Design review of a minibinder against a Thermoprotei HAD family hydrolase

An arginine on a loop of the target, a HAD family hydrolase from Thermoprotei, marked the binding site. It lay between a helix bearing several more arginines and a hydrophobic patch formed by strands and short helices. All structures and outcomes here were computed, and none was tested in the laboratory.

Target sequence: MIRAVTFDVWDTLLNLKVAREAMIGAVSRATGRPVDDVRKAVSEADRHVRRLRQLRGLSGAESVRASVSYLASSLGYGGDLLQVINDAVASLDVSAVAFQDSLEAVRDVRGLGLRVGVLGNTLFWSSSATRRLLSRAFGDAFDFMGFADEIGHSKPSPEAFLAAAKGLGVDVSELVHVGDRASEDLGGALAAGLRAVLVARGRVSEAIVLPELGFAVVPDLRGLRQVILELSTR

Starting binder, 77 residues: MITKEELKKFIEESKVEFTDELLELLDADDENFGPFFDDISDIILEKYKKGKIKEKEALKMIYFIAKNSPEYYRRNR

In silico complex, binder last:
Amino acid sequence: MIRAVTFDVWDTLLNLKVAREAMIGAVSRATGRPVDDVRKAVSEADRHVRRLRQLRGLSGAESVRASVSYLASSLGYGGDLLQVINDAVASLDVSAVAFQDSLEAVRDVRGLGLRVGVLGNTLFWSSSATRRLLSRAFGDAFDFMGFADEIGHSKPSPEAFLAAAKGLGVDVSELVHVGDRASEDLGGALAAGLRAVLVARGRVSEAIVLPELGFAVVPDLRGLRQVILELSTR
Amino acid sequence: MITKEELKKFIEESKVEFTDELLELLDADDENFGPFFDDISDIILEKYKKGKIKEKEALKMIYFIAKNSPEYYRRNR
Repeated sequence: MIRAVTFDVWDTLLNLKVAREAMIGAVSRATGRPVDDVRKAVSEADRHVRRLRQLRGLSGAESVRASVSYLASSLGYGGDLLQVINDAVASLDVSAVAFQDSLEAVRDVRGLGLRVGVLGNTLFWSSSATRRLLSRAFGDAFDFMGFADEIGHSKPSPEAFLAAAKGLGVDVSELVHVGDRASEDLGGALAAGLRAVLVARGRVSEAIVLPELGFAVVPDLRGLRQVILELSTR
Repeated sequence: MITKEELKKFIEESKVEFTDELLELLDADDENFGPFFDDISDIILEKYKKGKIKEKEALKMIYFIAKNSPEYYRRNR
């Protein structure tokens, strides 16, 4: 029986592109570098830190510092960009950054009597910026908020999903994780004993539910309530 | 546990039209191998959107890749 749902944040509940463009603009202003130079540096930092995580297993906090340091170095900037980036993301207009279907989906899942949480990895900005946005967009809708820079474990690590299950007071078999990354969200959740929903915005036209494999792929969050019910079949 | 060679064999045995594109990602710079799982899943979904692979086959490939990726990261850390 499903008793709880966790949501990934970026590109599941909140639009990553909006946050990345705000970061790019703020960094351009702080460094004096053209926006296109900053955009390229952000792309390179993203790739570099993902490689470091593969090779060395960075914590969420280490991933934030590594990405910010790489970005500053790429731009020849001697200062610390973390506060610049955190401020830019935390001040985003929630109507611009929150997906409209995510607001409805969280409400619908809560309406099923399920506990609801978030489980997010961290890159470029601290979880504090993301928490501020989530509180402004969703109010007190989340029973648990877990972020890699705070809990010390990143998805797809099973420890991240176990922390979420513990924080929600459920067994891993009672938890569904909803996220947009095949390895970090879908793979990590299934390996930890959860069921999962892969959000493939713009990649599929309708929900595809495979209860026998414990997962679904959805085009957006509009039909999530029904997908969770189908994954819950006895 | 899946190795790089086992993943290559899985991709080759799928016989999808875009096998070469997937194998090129796998054979690229070894430093990028870890992110490969998300990249290949994204390619599979794009090909599904374009009608180049059937629904069930696309999901079987995504399931296989996703299921095996967390253990690969742990082994290679």

That arginine, Arg181, began in a salt bridge with binder Asp38. Binder Glu31 and Asp42 paired with target Arg51 and Arg203, while the binder's fourth helix lay across target Ile208, Leu213, Phe215 and Leu186. Every change below was made in the binder, and each mutant was compared with its parent, the best design up to that point.

Mutant 1. P35W+Y48W altered the binder's third helix, where Pro35 grazed target Arg50 and Gln54 and Tyr48 rested on target Val204. Per the model, the pair probably did not alter affinity. Trp35 lay against target Arg47, and Trp48 kept Val204 while also reaching Ile208. The larger rings seemed to fit without offering a net advantage, and the starting design remained the parent.

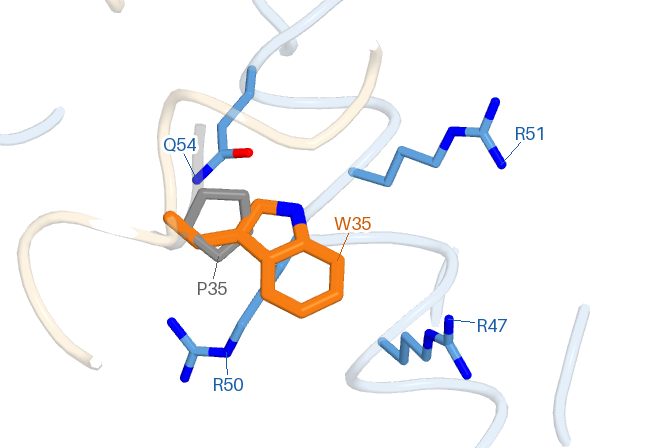
P35W is shown with target Arg47, Arg50, Arg51 and Gln54, with the old side chain gray, the new one orange and the target's residues blue. In every panel, a dashed line is a polar contact in that particular model; the text follows the consensus of the predictions, so the two can differ.

Mutant 2. P35D replaced the same proline, with its faint contacts to target Arg50 and Gln54. In this binder, the change boosted predicted binding. Asp35 formed a salt bridge with target Arg181, and the pose shifted, bringing binder Tyr48, Lys56 and Leu59 onto target Ile208, Leu210 and Phe215, respectively. Since tryptophan had brought no evident gain here, a charge complementary to the arginines probably mattered more than bulk. This mutant became the parent.

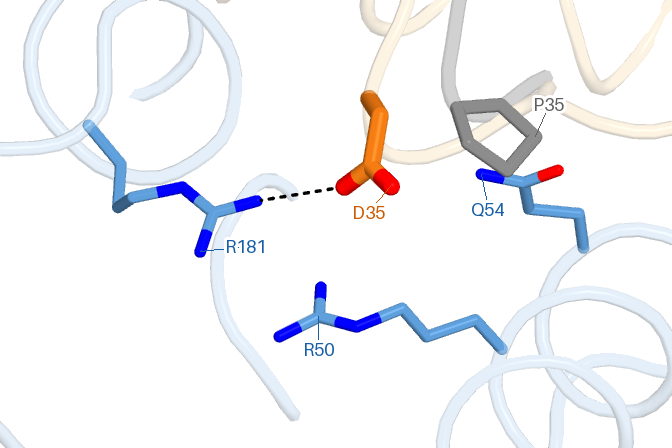
P35D is shown with target Arg50, Gln54 and Arg181.

Mutant 3. D30N+K56F+Y73E changed one residue that touched target Leu210, Lys56 in the fourth helix, and two with no lasting contact, Asp30 in a loop and Tyr73 late in the fourth helix. The changes seemed to do nothing for predicted binding. Phe56 stayed on Leu210, Asn30 brushed target Arg51 and Gln54, and Glu73 hydrogen-bonded to target Ser183. Binder Asp38 lost its bond to the Ser183 backbone, so gains and losses may have cancelled. The parent was kept.

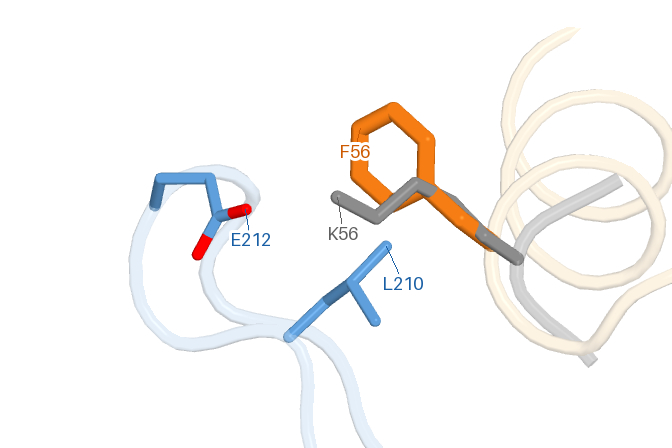
K56F is shown with target Leu210 and Glu212.

Mutant 4. I62S+K67R+P70Q fell along the fourth helix, where Ile62 met target Phe215, Lys67 met Leu190 and Pro70 met Gly187. The mutant was predicted to bind far less tightly than the parent and was dropped. The model could not place it reliably on the target. Serine would remove hydrophobic cover from Phe215, and glutamine might fit poorly where a compact proline approached a glycine, but no single change could be blamed.

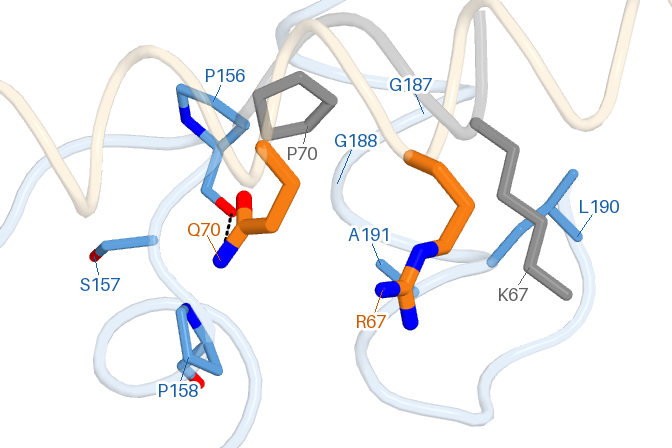
P70Q and K67R are shown with target residues including Pro156, Gly187, Leu190 and Ala191.

Mutant 5. N32L+F33W+Y48H changed loop residue Asn32, which had no regular partner, and two residues of the third helix: Phe33, whose backbone hydrogen-bonded to target Gln54, and Tyr48, which touched target Val204 and Ile208. Predicted binding trailed that of the parent, which stayed in place. Leu32 reached target Arg51, but Trp33 lost the hydrogen bond and His48 held neither hydrophobic partner. Histidine may have been too small and polar for a spot that had accepted tyrosine and tryptophan, though Trp33 could also have been responsible.

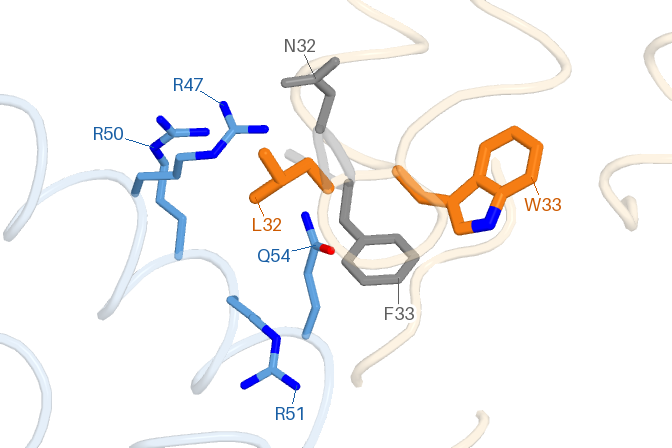
N32L and F33W are shown with target Arg47, Arg50, Arg51 and Gln54.

Mutant 6. L45A+A66V shortened Leu45, which lay against target Arg203 from the third helix, and enlarged Ala66, which faced target Leu186 from the fourth. Per the model, the pair probably lowered affinity sharply, and it was discarded. No dependable pose emerged. Alanine may have left a gap at position 45, or the branched valine may have crowded a close approach at position 66.

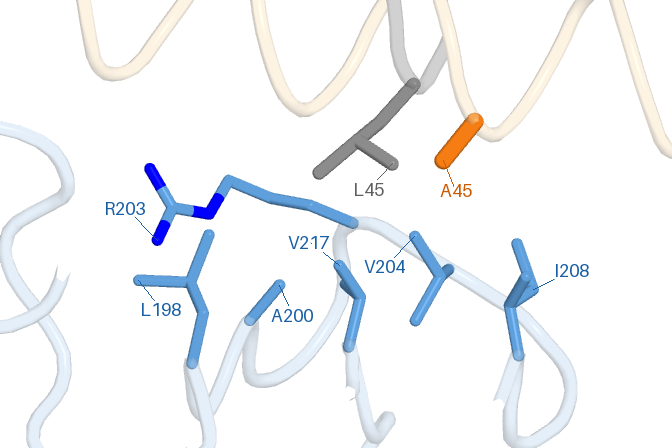
L45A is shown with target residues including Leu198, Ala200, Arg203 and Val204.

Mutant 7. F33L+Y73I replaced two aromatic residues, Phe33 with its backbone bond to target Gln54 and Tyr73 with no persistent contact. In this binder, the pair boosted predicted binding, and both changes were carried forward. Leu33 kept the bond and added side-chain contact with Gln54, while Ile73 only skimmed target Gln54 and Ser183. Nearby, binder Glu31 gained packing and a backbone hydrogen bond with target Arg51. The smaller side chains may have let this region settle against the arginine-rich helix, although their contributions were not separated.

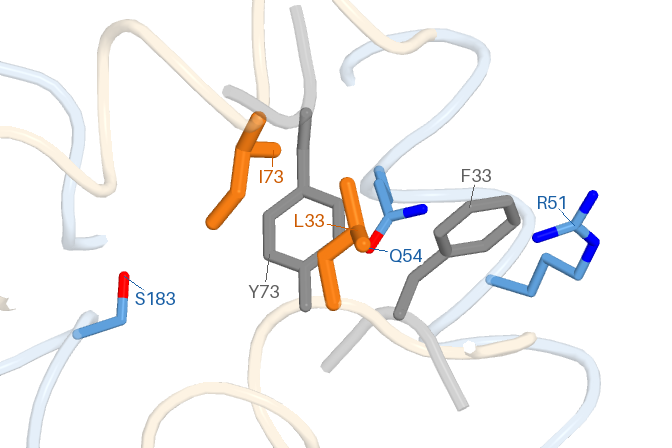
F33L and Y73I are shown with target Arg51, Gln54 and Ser183.

Mutant 8. I62S+K67R+I73F altered Ile62 on target Phe215, Lys67 on target Leu190, and Ile73 at the fringe of target Gln54 and Ser183. The changes seemed to hurt predicted binding badly and were not kept. Again there was no trustworthy pose. Sharing I62S and K67R with mutant 4 suggested that one or both were harmful even with Pro70 intact. Putting a small polar residue against Phe215 was the more obvious chemical suspect, since K67R preserved the charge.

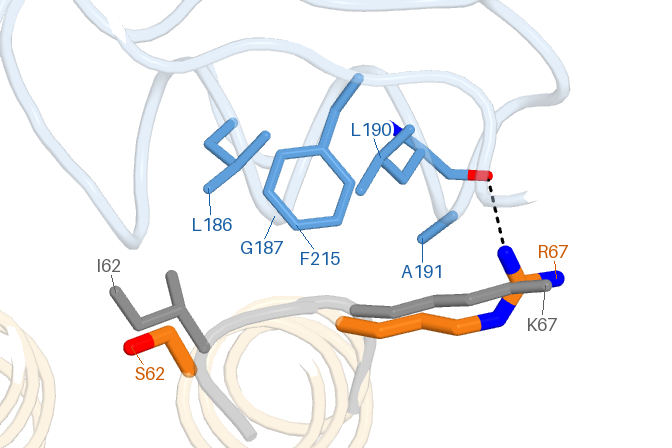
K67R and I62S are shown with target Leu186, Gly187, Leu190, Ala191 and Phe215.

Mutant 9. E31Y+E55Y+S69R changed loop residue Glu31, which engaged target Arg51, and two residues of the fourth helix, Glu55 against target Ile208 and Ser69 hydrogen-bonded to target Ser183. According to the model, this mutant may well have bound far less tightly than the parent, and it was set aside. Its position on the target was uncertain. Removing two acids and adding an arginine probably suited the basic site poorly, and the longer side chain may have lacked room beside Ser183.

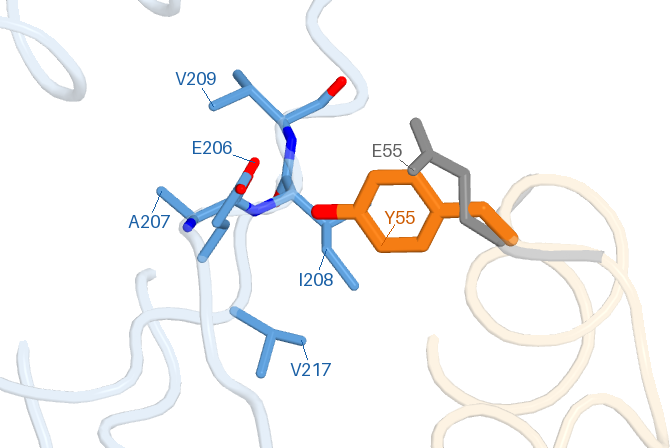
E55Y, with the mutant laid onto the earlier design's pose, is shown with target residues including Ala207, Ile208 and Val217.

Mutant 10. D38K+Y63K+P70K put lysine at three interface positions. Asp38 had paired with target Arg181 and bonded to the Ala182 backbone, Tyr63 had covered target Leu190, Leu213 and Phe215, and Pro70 had touched target Pro156 and Gly187. Predicted binding fell far behind that of the parent, which was retained. The model found no convincing arrangement. Lys38 would face a like charge and the other lysines would bring charge to nonpolar surfaces, so any of the three might have sufficed.

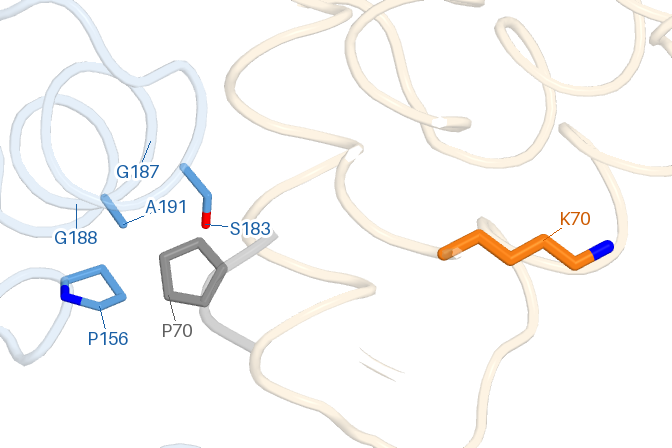
P70K, with the mutant laid onto the earlier design's pose, is shown with target residues including Pro156, Gly187 and Ala191.

Mutant 11. D38I+I62T replaced the aspartate that held target Arg181 and Ala182 and the isoleucine that lay on target Phe215. Per the model, the pair probably lowered affinity greatly, and neither change was kept. The complex could not be modelled with confidence. Isoleucine could make neither of the aspartate's polar bonds, and threonine offered Phe215 less nonpolar surface. Every substitution at these two positions had accompanied a large predicted loss, though none was tested alone.

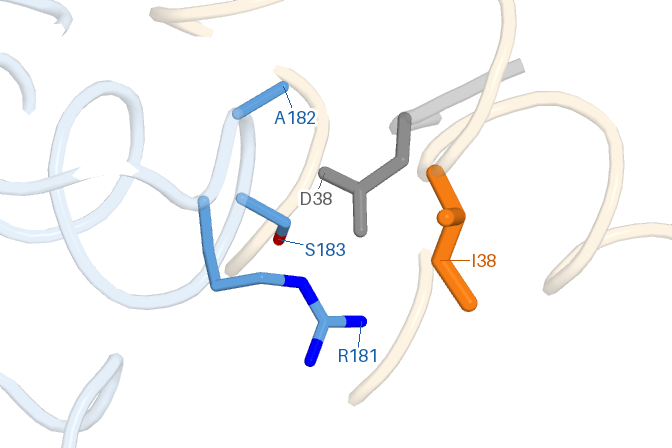
D38I, with the mutant laid onto the earlier design's pose, is shown with target Arg181, Ala182 and Ser183.

Mutant 12. E12R+K49E+E57K reversed three charges. Glu12 in the first helix and Glu57 in the fourth made no regular target contact, and Lys49 in the third only grazed target Gly202 and Arg203. In this binder, the set boosted predicted binding and gave a new parent. Glu49 packed against target Val204 and hydrogen-bonded to both the backbone and side chain of Ser205, while Arg12 and Lys57 remained without partners. K49E was thus the likeliest contributor, since a carboxylate could accept these bonds and avoid repulsion from Arg203.

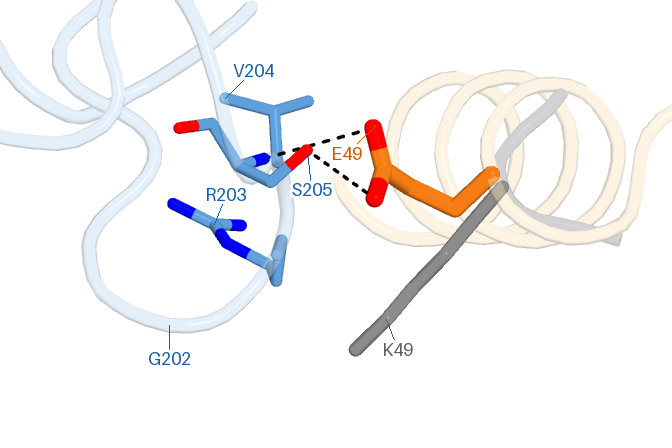
K49E is shown with target Gly202, Arg203, Val204 and Ser205.

Mutant 13. E31D+F36M+L59F changed Glu31, which leaned on target Arg51, Phe36, which had no target partner in the third helix, and Leu59, which touched target Ile208, Val209, Leu210, Phe215 and Val217 from the fourth. The changes seemed to help predicted binding, and all were carried forward. Asp31 formed a salt bridge with Arg51, Met36 made no lasting contact, and Phe59 kept all of the leucine's partners except Val209. The ring may have filled the hydrophobic patch better, or the salt bridge may have helped; the contacts did not settle which.

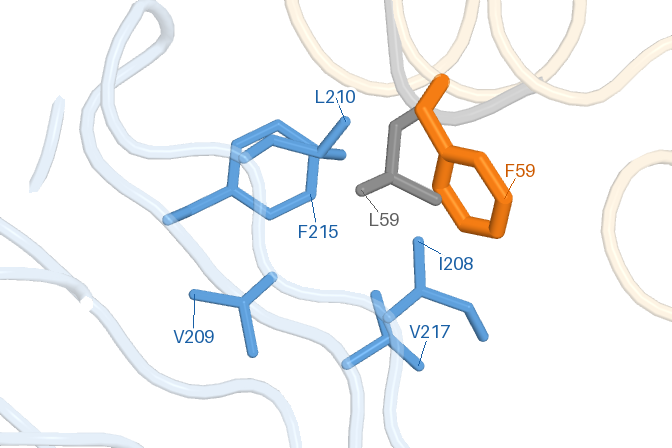
L59F is shown with target Ile208, Val209, Leu210, Phe215 and Val217.

Mutant 14. K60N changed a lysine of the fourth helix that was only just in reach of target Leu213. Taken alone, it was predicted to leave the binder holding about as tightly as the parent, and it was not adopted. Asn60 made the same marginal contact, suggesting that this position at the rim needed neither the lysine's length nor its charge.

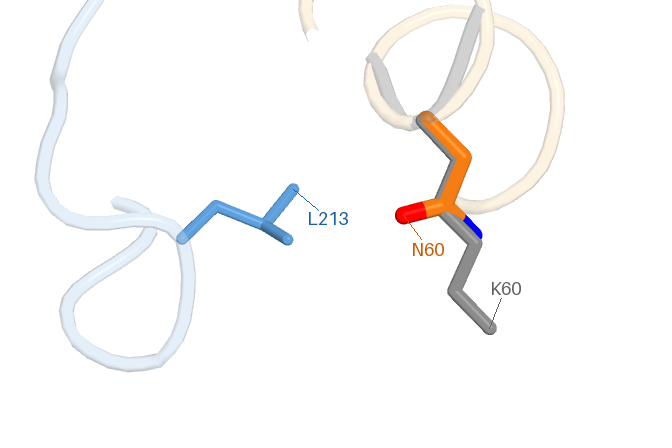
K60N is shown with target Leu213.

Mutant 15. F64Y added a hydroxyl to Phe64, a residue of the fourth helix with no steady hold on the target. Predicted binding resembled that of the parent, which was kept. Tyr64 found no partner either, so the hydroxyl presumably had nothing to offer the interface.

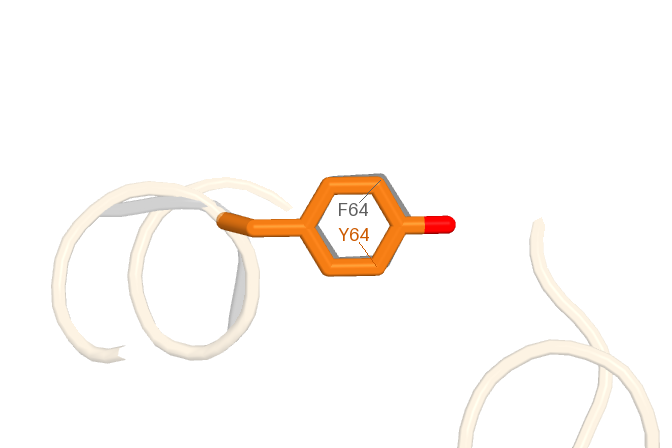
F64Y is shown with no target residue close enough to be drawn.

Mutant 16. D29E+L33F+E49K lengthened Asp29, a loop residue without a target contact, and restored the starting residues in place of Leu33, on target Gln54, and Glu49, on target Val204 and Ser205. Per the model, the set probably lowered affinity, and it was dropped. Glu29 remained unengaged, and Phe33 both touched and bonded to Gln54. Lys49 traded the Val204 and Ser205 contacts for a bond to the backbone of target Gly202, and binder Ile62 came off target Phe215. This agreed with a preference for glutamate at position 49 without isolating it.

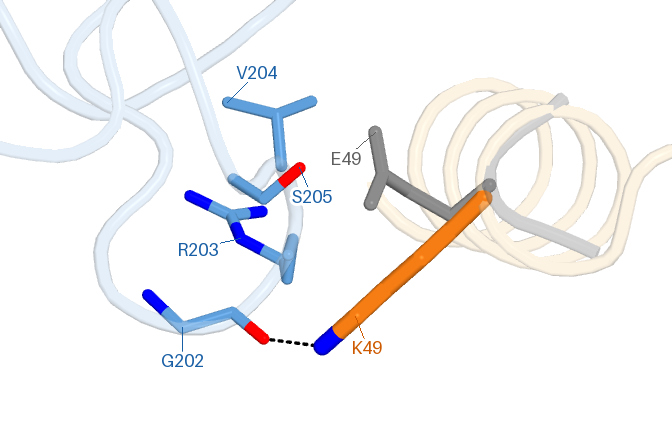
E49K is shown with target Gly202, Arg203, Val204 and Ser205.

Mutant 17. S41V replaced a serine of the third helix that lightly touched target Ala182. In this binder, the change did not alter predicted binding, and the parent stood. Val41 packed more fully against Ala182, but so small a nonpolar contact apparently added little.

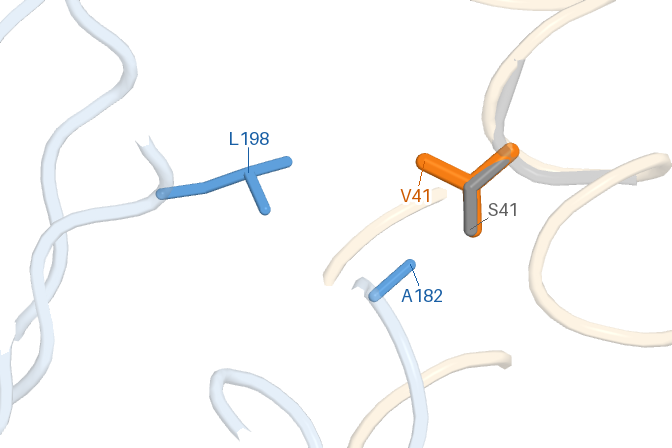
S41V is shown with target Ala182 and Leu198.

Mutant 18. D31E lengthened the loop aspartate that packed against target Arg51 and formed a salt bridge with it. The change seemed to do nothing for predicted binding and was not kept. Glu31 still touched Arg51 but paired with target Arg47 instead. Either acid could apparently find an arginine, which suggested that the gain in mutant 13 owed more to L59F, or indirectly to F36M, than to E31D.

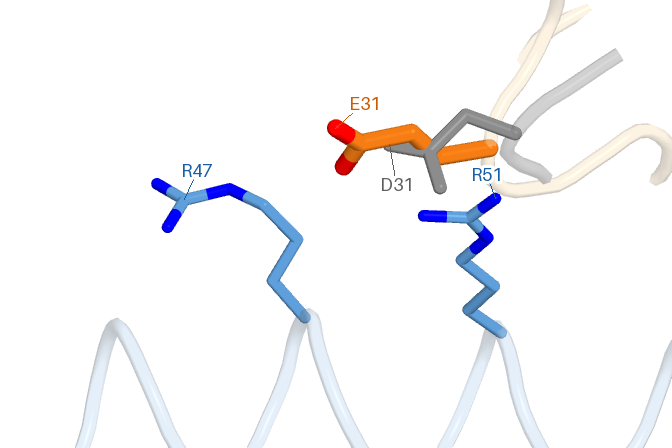
D31E is shown with target Arg47 and Arg51.

The best design overall was mutant 13, which carried E12R+E31D+F33L+P35D+F36M+K49E+E57K+L59F+Y73I. It had a confidently modelled interface and was predicted to bind far better than the starting binder.

Final sequence: MITKEELKKFIRESKVEFTDELLELLDADDDNLGDMFDDISDIILEKYEKGKIKEKKAFKMIYFIAKNSPEYIRRNR

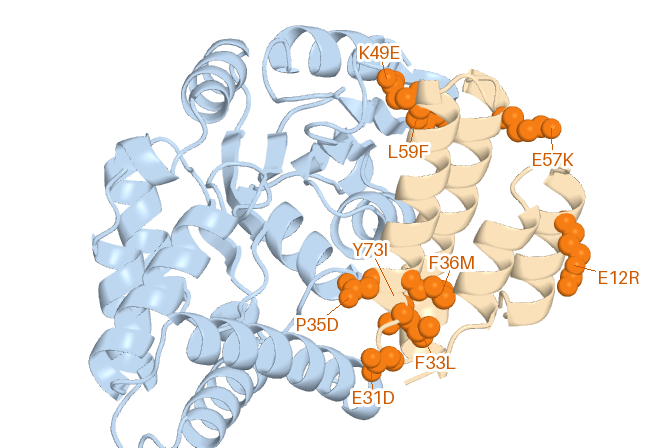
The whole final complex is shown with the target pale blue, the binder pale orange and the side chains that differ from the start as orange spheres.

The predictions favored a binder that met the target's arginines with acids. Binder Asp38 paired with Arg181 and bonded to the backbone of Ala182 and Ser183, Asp42 paired with Arg203, and Asp35, the only gain traced to a single change, ended up bridging Arg50 and Arg181. Either acid served at binder position 31 near target Arg47 and Arg51. Glutamate appeared to suit position 49, opposite target Ser205, and leucine position 33, beside target Gln54.

Over the hydrophobic patch, the favored design placed Phe59 on target Ile208, Leu210, Phe215 and Val217, Ile62 on Phe215, Tyr63 on Leu190, Leu213 and Phe215, and a large aromatic at position 48 on Ile208. It retained Leu45, along with the compact Ala66, Ser69 and Pro70 where the fourth helix approached target Leu186, Ser183 and Gly187. Conservative or modest changes at binder positions 41, 60 and 64 made no predicted difference. Although the evidence came from combined changes, the predictions argued against removing the acid at 38, putting lysine at 49, placing polar or charged side chains at 62 and 63, or adding bulk at 66, 69 and 70.